# Mutations in a minibinder directed at a DUF4145 domain-containing protein

The target was a DUF4145 domain-containing protein.

Target sequence: MDELVQRCNSLLDDMTKFPLKQYDEYGELPYYYHTNMTQRLQKWISSVSNLISITVSERNHFHIECQKLISDEHFKTSVPYHVVERLSGLLESFRDELQQGLLRKLEYIVMATTFDEFLDHAEHFHKGGKQQESSVLASVVFEDTIRKIAKKNLIEEKGVDLETIINELTKIDVFTPVKANRAKGFGAVRNKALHAQWSEFDLKDVGGLISGTRELIEKYL

Starting binder sequence: DEDFKEAFEDLKEPFSRLREKLKKYGLVDSNKELFDLIDEFIDSDVNGDPEAFAKFAKRFSDVFFNR

All structures and outcomes described here were computed, and none was measured in an assay.

## Helix 1, its adjoining loop and the Arg147 patch

Mutant 1 combined F15A, K21G, K58L and F65H, and was far inferior by the score to the starting design, which remained the current lead. No reliable pose was obtained. In the starting binder, Phe15 had packed against target Phe118 and Leu137, Lys21 had lain on Val110 while bonding to Thr113 and Glu117, and Phe65 had rested on Glu143, Asp144 and Arg147. Lys58 had only grazed the target. The mutations removed side-chain bulk from helix 1 and introduced glycine, a poor helix former, but their separate effects could not be resolved.

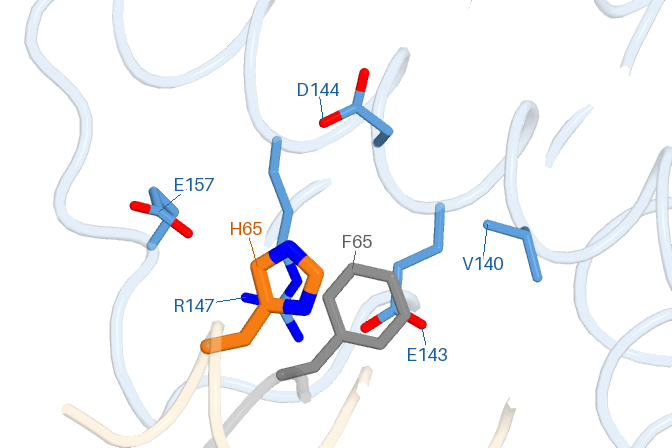
F65H near target Glu143, Asp144 and Arg147, with the old side chain in gray, the new one in orange and target residues in blue. These views use one predicted model apiece and draw its polar contacts as dashes; the text goes by what most predictions agree on, which may be fewer bonds.

Mutant 2 carried F15E alone, and its predicted binding was much weaker. Again the binder could not be placed with confidence. Target Phe118 and Leu137 offered a nonpolar surface suited to the binder's phenyl ring, whereas a carboxylate there would probably have shed its water without finding a partner. The mutation was discarded.

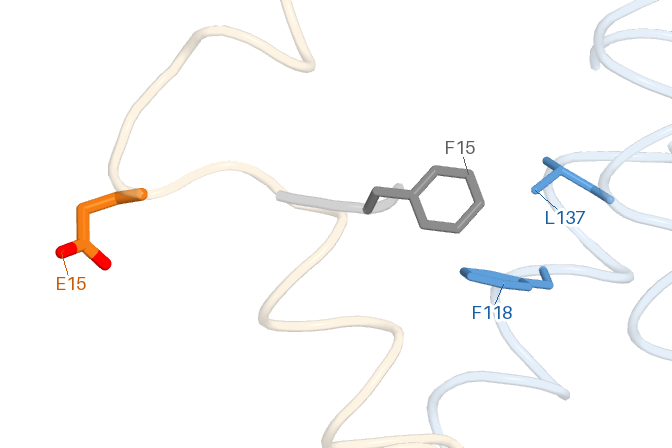
F15E beside target Phe118 and Leu137, with the mutant laid onto the earlier design's pose.

In mutant 3, F4Q was predicted to be beneficial, and this design became the current lead. Near the start of helix 1, binder Phe4 had only brushed target Gln132, and the glutamine made similarly faint contact with Gln132 and Trp198. Farther along, binder Glu13 gained a hydrogen bond to target His121. A polar side chain may have suited this peripheral site, but the contacts offered no clear explanation.

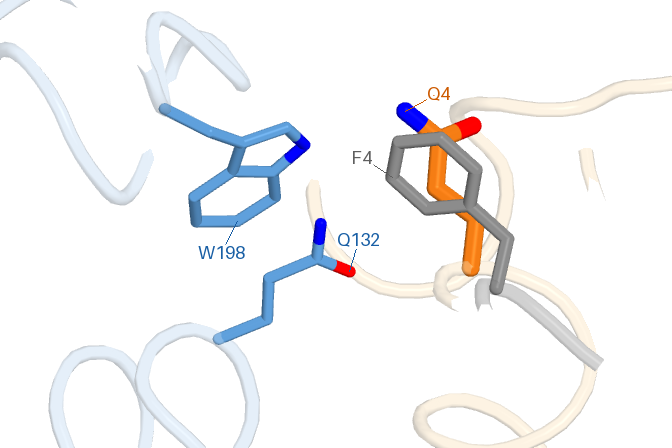
F4Q near target Gln132 and Trp198.

The predicted effect of Y25I, in mutant 4, was strongly negative, and it was not retained. Binder Tyr25, at the far end of helix 1, had packed on target Val110. Isoleucine kept that contact and also reached Leu106, but neighboring binder Leu27 exchanged Val110 for Leu103. The binder also lost the Asp10 salt bridge to target Lys130 and the Glu13 bond to His121. A side chain branched close to the backbone may have fitted worse than a flat ring, although the local changes hardly accounted for so large a penalty.

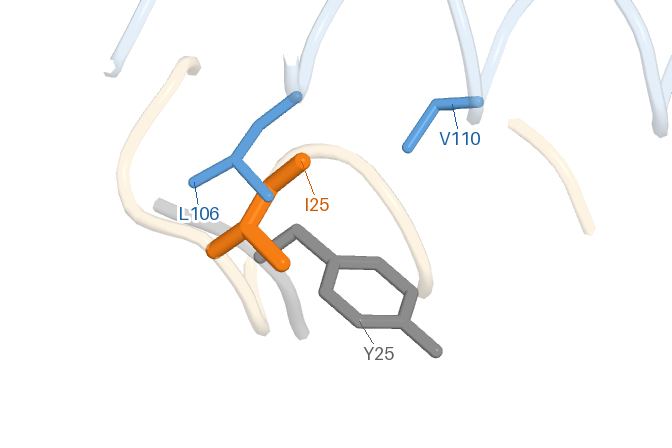
Y25I beside target Leu106 and Val110.

Mutant 5 introduced N31R in the loop after helix 1 and was inferior to the current lead by the score. Binder Asn31 had hydrogen-bonded to target Glu107, and the arginine packed against that residue and formed a salt bridge. However, binder Glu13 lost its bond to target His121, and binder Arg67 lost its backbone hydrogen bond to Lys158. Arg67 had already paired with Glu107 in the starting design, so another arginine may have been redundant or disruptive. Asn31 was kept.

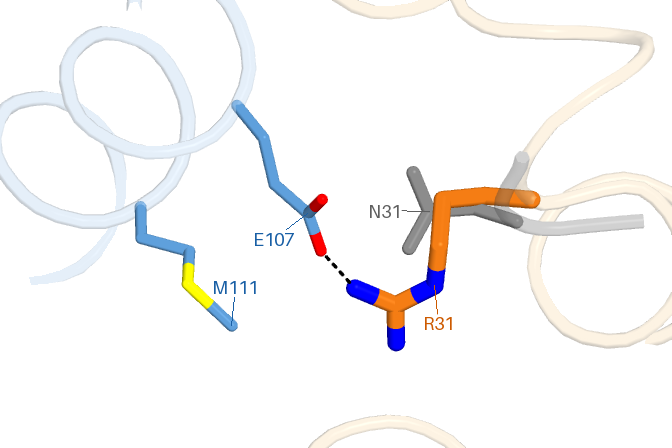
N31R near target Glu107 and Met111.

## Helix 3 and the flanks of the interface

Mutant 6 paired K58R with F64Y, and its predicted binding was stronger, so it became the current lead. Both positions lay on helix 3. Binder Lys58 had packed on target His195, and the arginine added packing on Leu194 and a hydrogen bond to its backbone. Binder Tyr64 preserved the phenylalanine's contacts with target Met111 and Phe115 while hydrogen-bonding to Asp144. Adding polar contacts without giving up this packing plausibly outweighed losses at target Lys130, His121 and Ala196. Neither mutation could be credited alone.

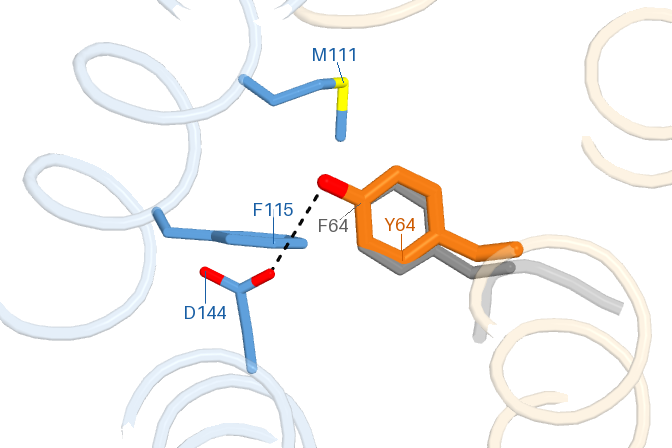
F64Y among target Met111, Phe115 and Asp144.

A7S and S30R, together in mutant 7, were predicted to be neutral and were not adopted. Neither binder position had touched the target consistently in the current lead. Ser7 packed on target Lys130 and Glu133 and hydrogen-bonded to the latter. In the loop, binder Arg30 bonded to target Gln100, lay against Leu103 and formed a salt bridge with Glu107. Such polar contacts may have done little more than replace interactions with water.

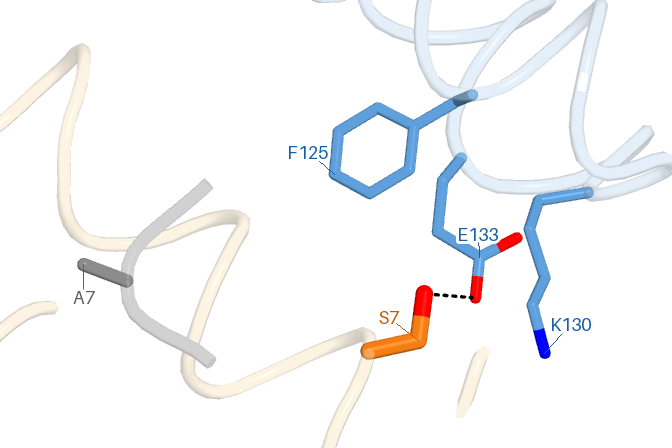
A7S near target Phe125, Lys130 and Glu133, with the old binder laid onto the new pose.

Mutant 8, with Y25F and R67K, scored about the same as the current lead, which was kept. Binder Phe25 stayed on target Val110 but lacked the tyrosine's contact with Leu106. At the binder's C terminus, lysine reproduced the arginine's salt bridge to target Glu107 and its backbone bond to Lys158. The contrast with Y25I suggested that the ring at position 25 mattered more than its hydroxyl. Binder Tyr64 also lost its bond to target Asp144 without an evident net cost.

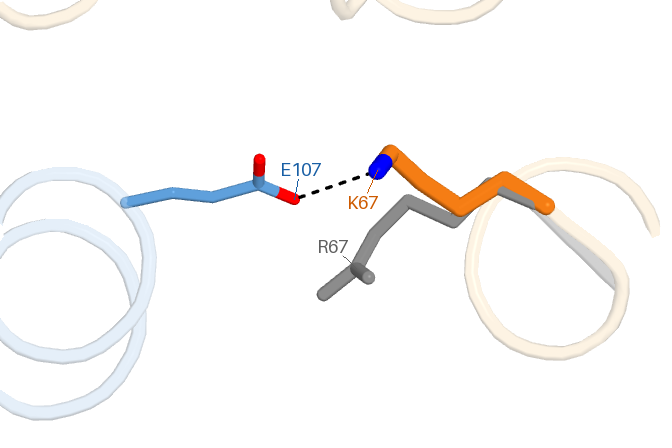
R67K beside target Glu107.

Mutant 9 contained E9S, Y25E, S61R and Y64W, a set predicted to be deleterious and therefore dropped. Binder Ser9 made only glancing contacts, and Glu25 placed a charge against nonpolar target Val110 while losing Leu106. Binder Arg61 replaced a marginal serine and formed a salt bridge with target Glu143, but it also approached the like charges of Arg147 and Arg190. Binder Trp64 retained the packing on target Met111 and Phe115 without the Asp144 bond, and binder Arg67 lost its salt bridge to Glu107. Poorly placed charge was a plausible cause, though no single mutation was isolated.

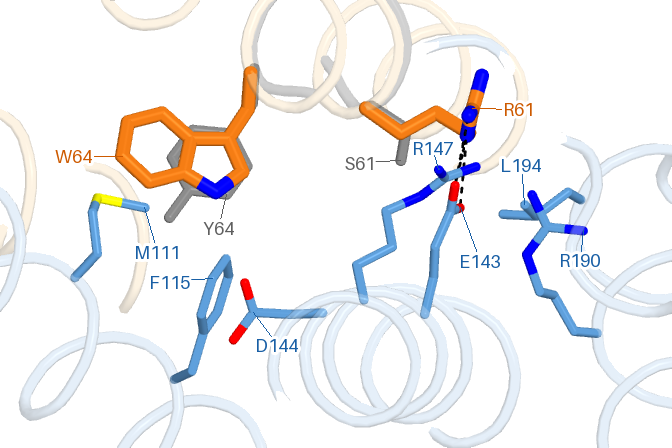
Y64W and S61R near target Met111, Phe115, Glu143, Asp144, Arg147 and Arg190.

With L18Y and F65L, mutant 10 had weaker predicted binding and did not replace the current lead. Binder Leu18, in helix 1, had packed on target Met111 and Thr114, whereas the larger tyrosine contacted Val110 and Thr114. Binder Leu65 still met target Glu143 and Arg147 but no longer reached Asp144. New salt bridges from binder Glu6 and Asp10 to target Lys130 did not compensate. Both original side chains may have matched their surfaces better, with the flat Phe65 ring well suited to lying against an arginine.

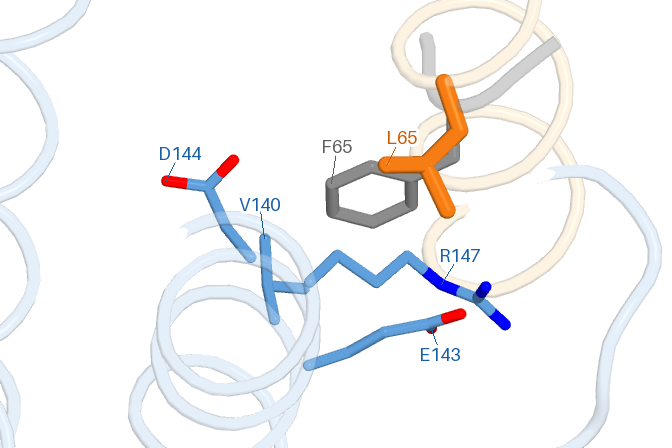
F65L near target Val140, Glu143, Asp144 and Arg147.

Mutant 11 carried only Y64S, which was predicted to be harmful and was rejected. Binder Tyr64 had covered target Met111 and Phe115 and bonded to Asp144, but serine made just a faint contact with Met111. Binder Arg67 came to pack on Met111 and lost its backbone bond to target Lys158. Serine kept a hydroxyl but had almost no nonpolar bulk, which suggested that covering this hydrophobic patch was important.

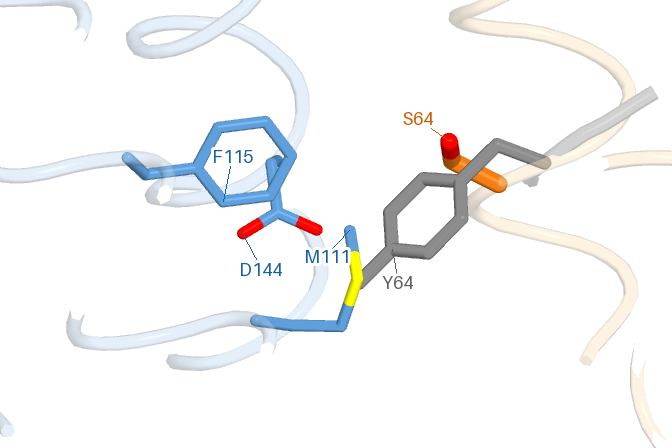
Y64S near target Met111, Phe115 and Asp144.

## The N-terminal helix and the C-terminal segment

In mutant 12, L11K and R67M were together predicted to be harmless, and the current lead stood. Binder Leu11 had packed on target Phe125 and Glu133. Lysine gave up Phe125 but formed a salt bridge with Glu133, perhaps an even trade at a site with both nonpolar and acidic neighbors. Binder Met67 kept the backbone bond to target Lys158 and lost the salt bridge to Glu107, which instead accepted a hydrogen bond from binder Ser30.

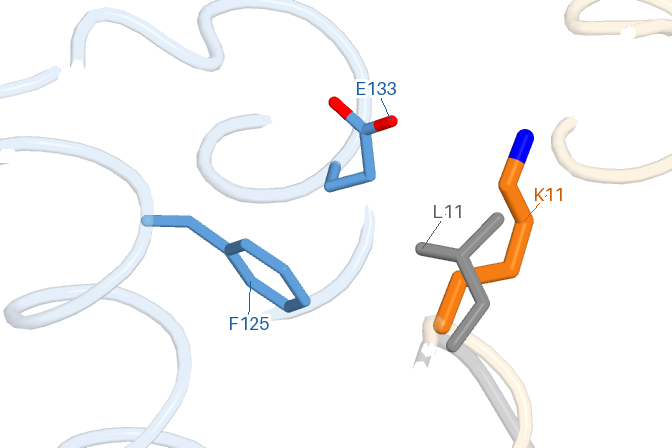
L11K beside target Phe125 and Glu133.

Mutant 13 brought together Q4F, A7S, D10E and K21R, was superior by the score, and became the current lead. Binder positions 4 and 7 had lacked stable contacts, but now the restored Phe4 packed on target Glu133 and Ser7 hydrogen-bonded to it. Binder Glu10, longer than the aspartate that had skimmed target Phe125, packed on that ring and bonded to His124. Binder Arg21 kept the Val110 packing and Glu117 salt bridge, though not the lysine's bonds to target Thr113 and Thr114. Closer engagement of the start of helix 1 may have explained the gain. Since removing Phe4 had earlier been favorable and A7S had appeared in a neutral mutant, their value may have depended on context.

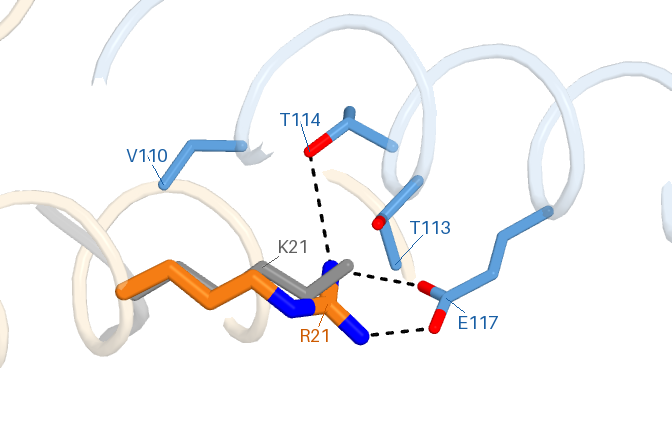
K21R near target Val110, Thr113, Thr114 and Glu117.

The combination of F60R and R67S in mutant 14 was predicted to be highly deleterious and was discarded. Binder Phe60, on helix 3, had packed on target Phe115 and Val140. Arginine retained Val140 and gained a salt bridge to Asp144 but left Phe115, while binder Ser67 made no persistent contact. Binder Tyr64 also lost target Phe115, and binder Leu18 lost Met111. Because position 67 had tolerated other substitutions, disruption of the hydrophobic cluster by Arg60 was the likelier cause, although it was not tested alone.

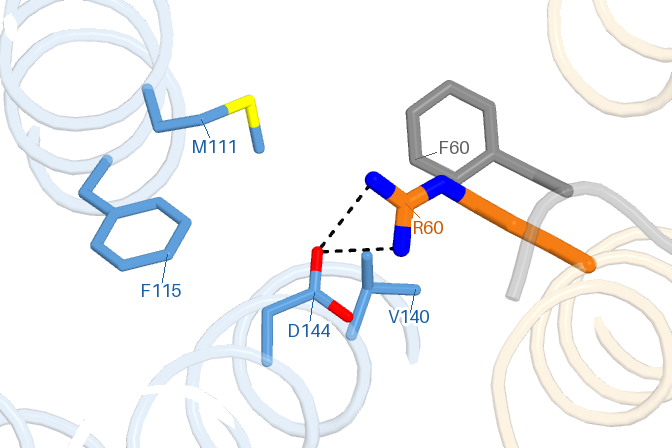
F60R among target Met111, Phe115, Val140 and Asp144.

E10M, the sole mutation in mutant 15, had essentially no predicted effect and was not carried forward. Binder Met10 packed on target His124 and Phe125 without the glutamate's hydrogen bond, while binder Glu13 regained its bond to His121. Reach may therefore have mattered more than charge at position 10.

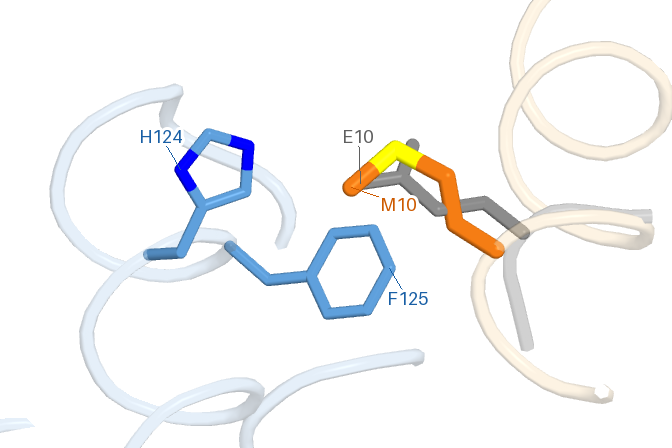
E10M beside target His124 and Phe125.

Mutant 16 combined D3E, S7D, L11I and Y64V, and predicted binding was about unchanged, leaving the current lead in place. Binder Glu3 exchanged a backbone bond to target Lys130 for a salt bridge. Binder Asp7 also paired with Lys130, but lost the serine's bond to Glu133 and sat close to its negative charge. Binder Ile11 kept target Phe125 and Glu133 but not Leu137. Unlike the earlier serine, binder Val64 still packed on target Met111 and Phe115, suggesting that a smaller hydrophobic residue could serve, though gains and losses may have cancelled.

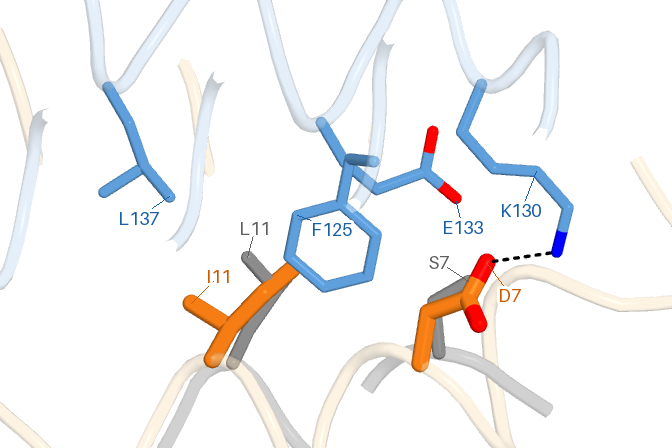
S7D and L11I near target Phe125, Lys130, Glu133 and Leu137.

For mutant 17, comprising L11I, R17E, L18E and L22V, the predicted effect was negative, and the mutations were not kept. Binder Glu17 lost the arginine's salt bridge to target Glu117. Binder Glu18 abandoned target Met111 and Thr114 and lay near the like-charged Glu107, while Val22 lost a slight contact with Val110. The pose shifted, bringing binder Ile11 onto target Phe118 and His121 as well as Phe125 and Leu137, and drawing binder Phe4 and Ser7 away from Glu133. Since L11I had appeared in a neutral mutant, the new acids facing an acidic stretch of the target were the more probable cause.

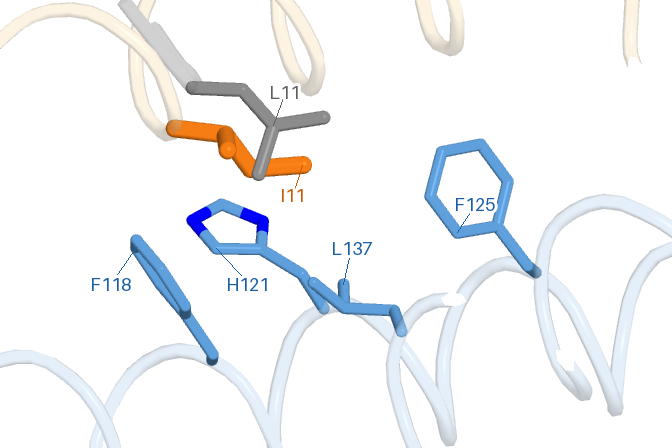
L11I near target Phe118, His121, Phe125 and Leu137, with the old binder laid onto the new pose.

## The interface as a whole

Mutant 13 was the best design overall, far superior to the start by the score and with a confidently modelled interface. It differed from the starting binder by A7S, D10E, K21R, K58R and F64Y.

Final binder sequence: DEDFKESFEELKEPFSRLRERLKKYGLVDSNKELFDLIDEFIDSDVNGDPEAFAKFARRFSDVYFNR

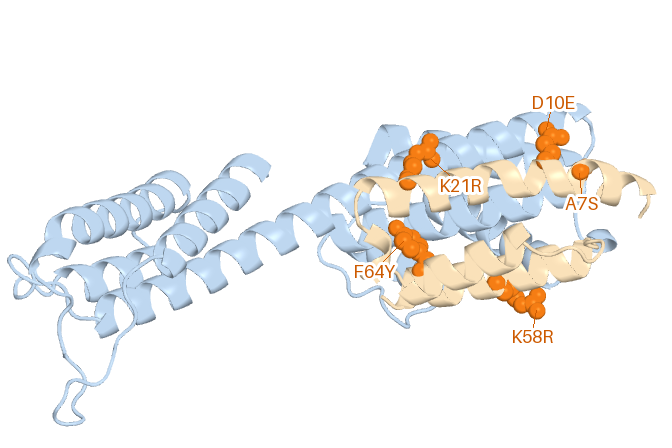
The whole final complex, with the target in pale blue, the binder in pale orange and side chains that differ from the start as orange spheres.

The predictions favored hydrophobic packing from binder helices 1 and 3. Single mutations gave the clearest evidence, supporting Phe15 against target Phe118 and Leu137, an aromatic residue at position 25 against Val110, and a nonpolar side chain at position 64, aromatic or possibly valine, over Met111 and Phe115. Combined mutations less directly supported binder Leu18 on target Met111 and Thr114, Phe60 on Phe115 and Val140, and Phe65 beside Arg147.

Around this core, the favored design placed basic residues at binder positions 17 and 21 opposite target Glu117, Ser7 at Glu133, a long side chain at position 10 by His124 and Phe125, and Arg58 at the Leu194 backbone. Binder positions 11 and 67 appeared more permissive. The predictions disfavored charged or very small residues on the hydrophobic patches, isoleucine at position 25 and arginine at position 31. They also argued, less directly, against acids facing target Glu107 and Glu117 and bases near Arg147 and Arg190. An added salt bridge did not by itself ensure stronger predicted binding, particularly where nonpolar packing was lost.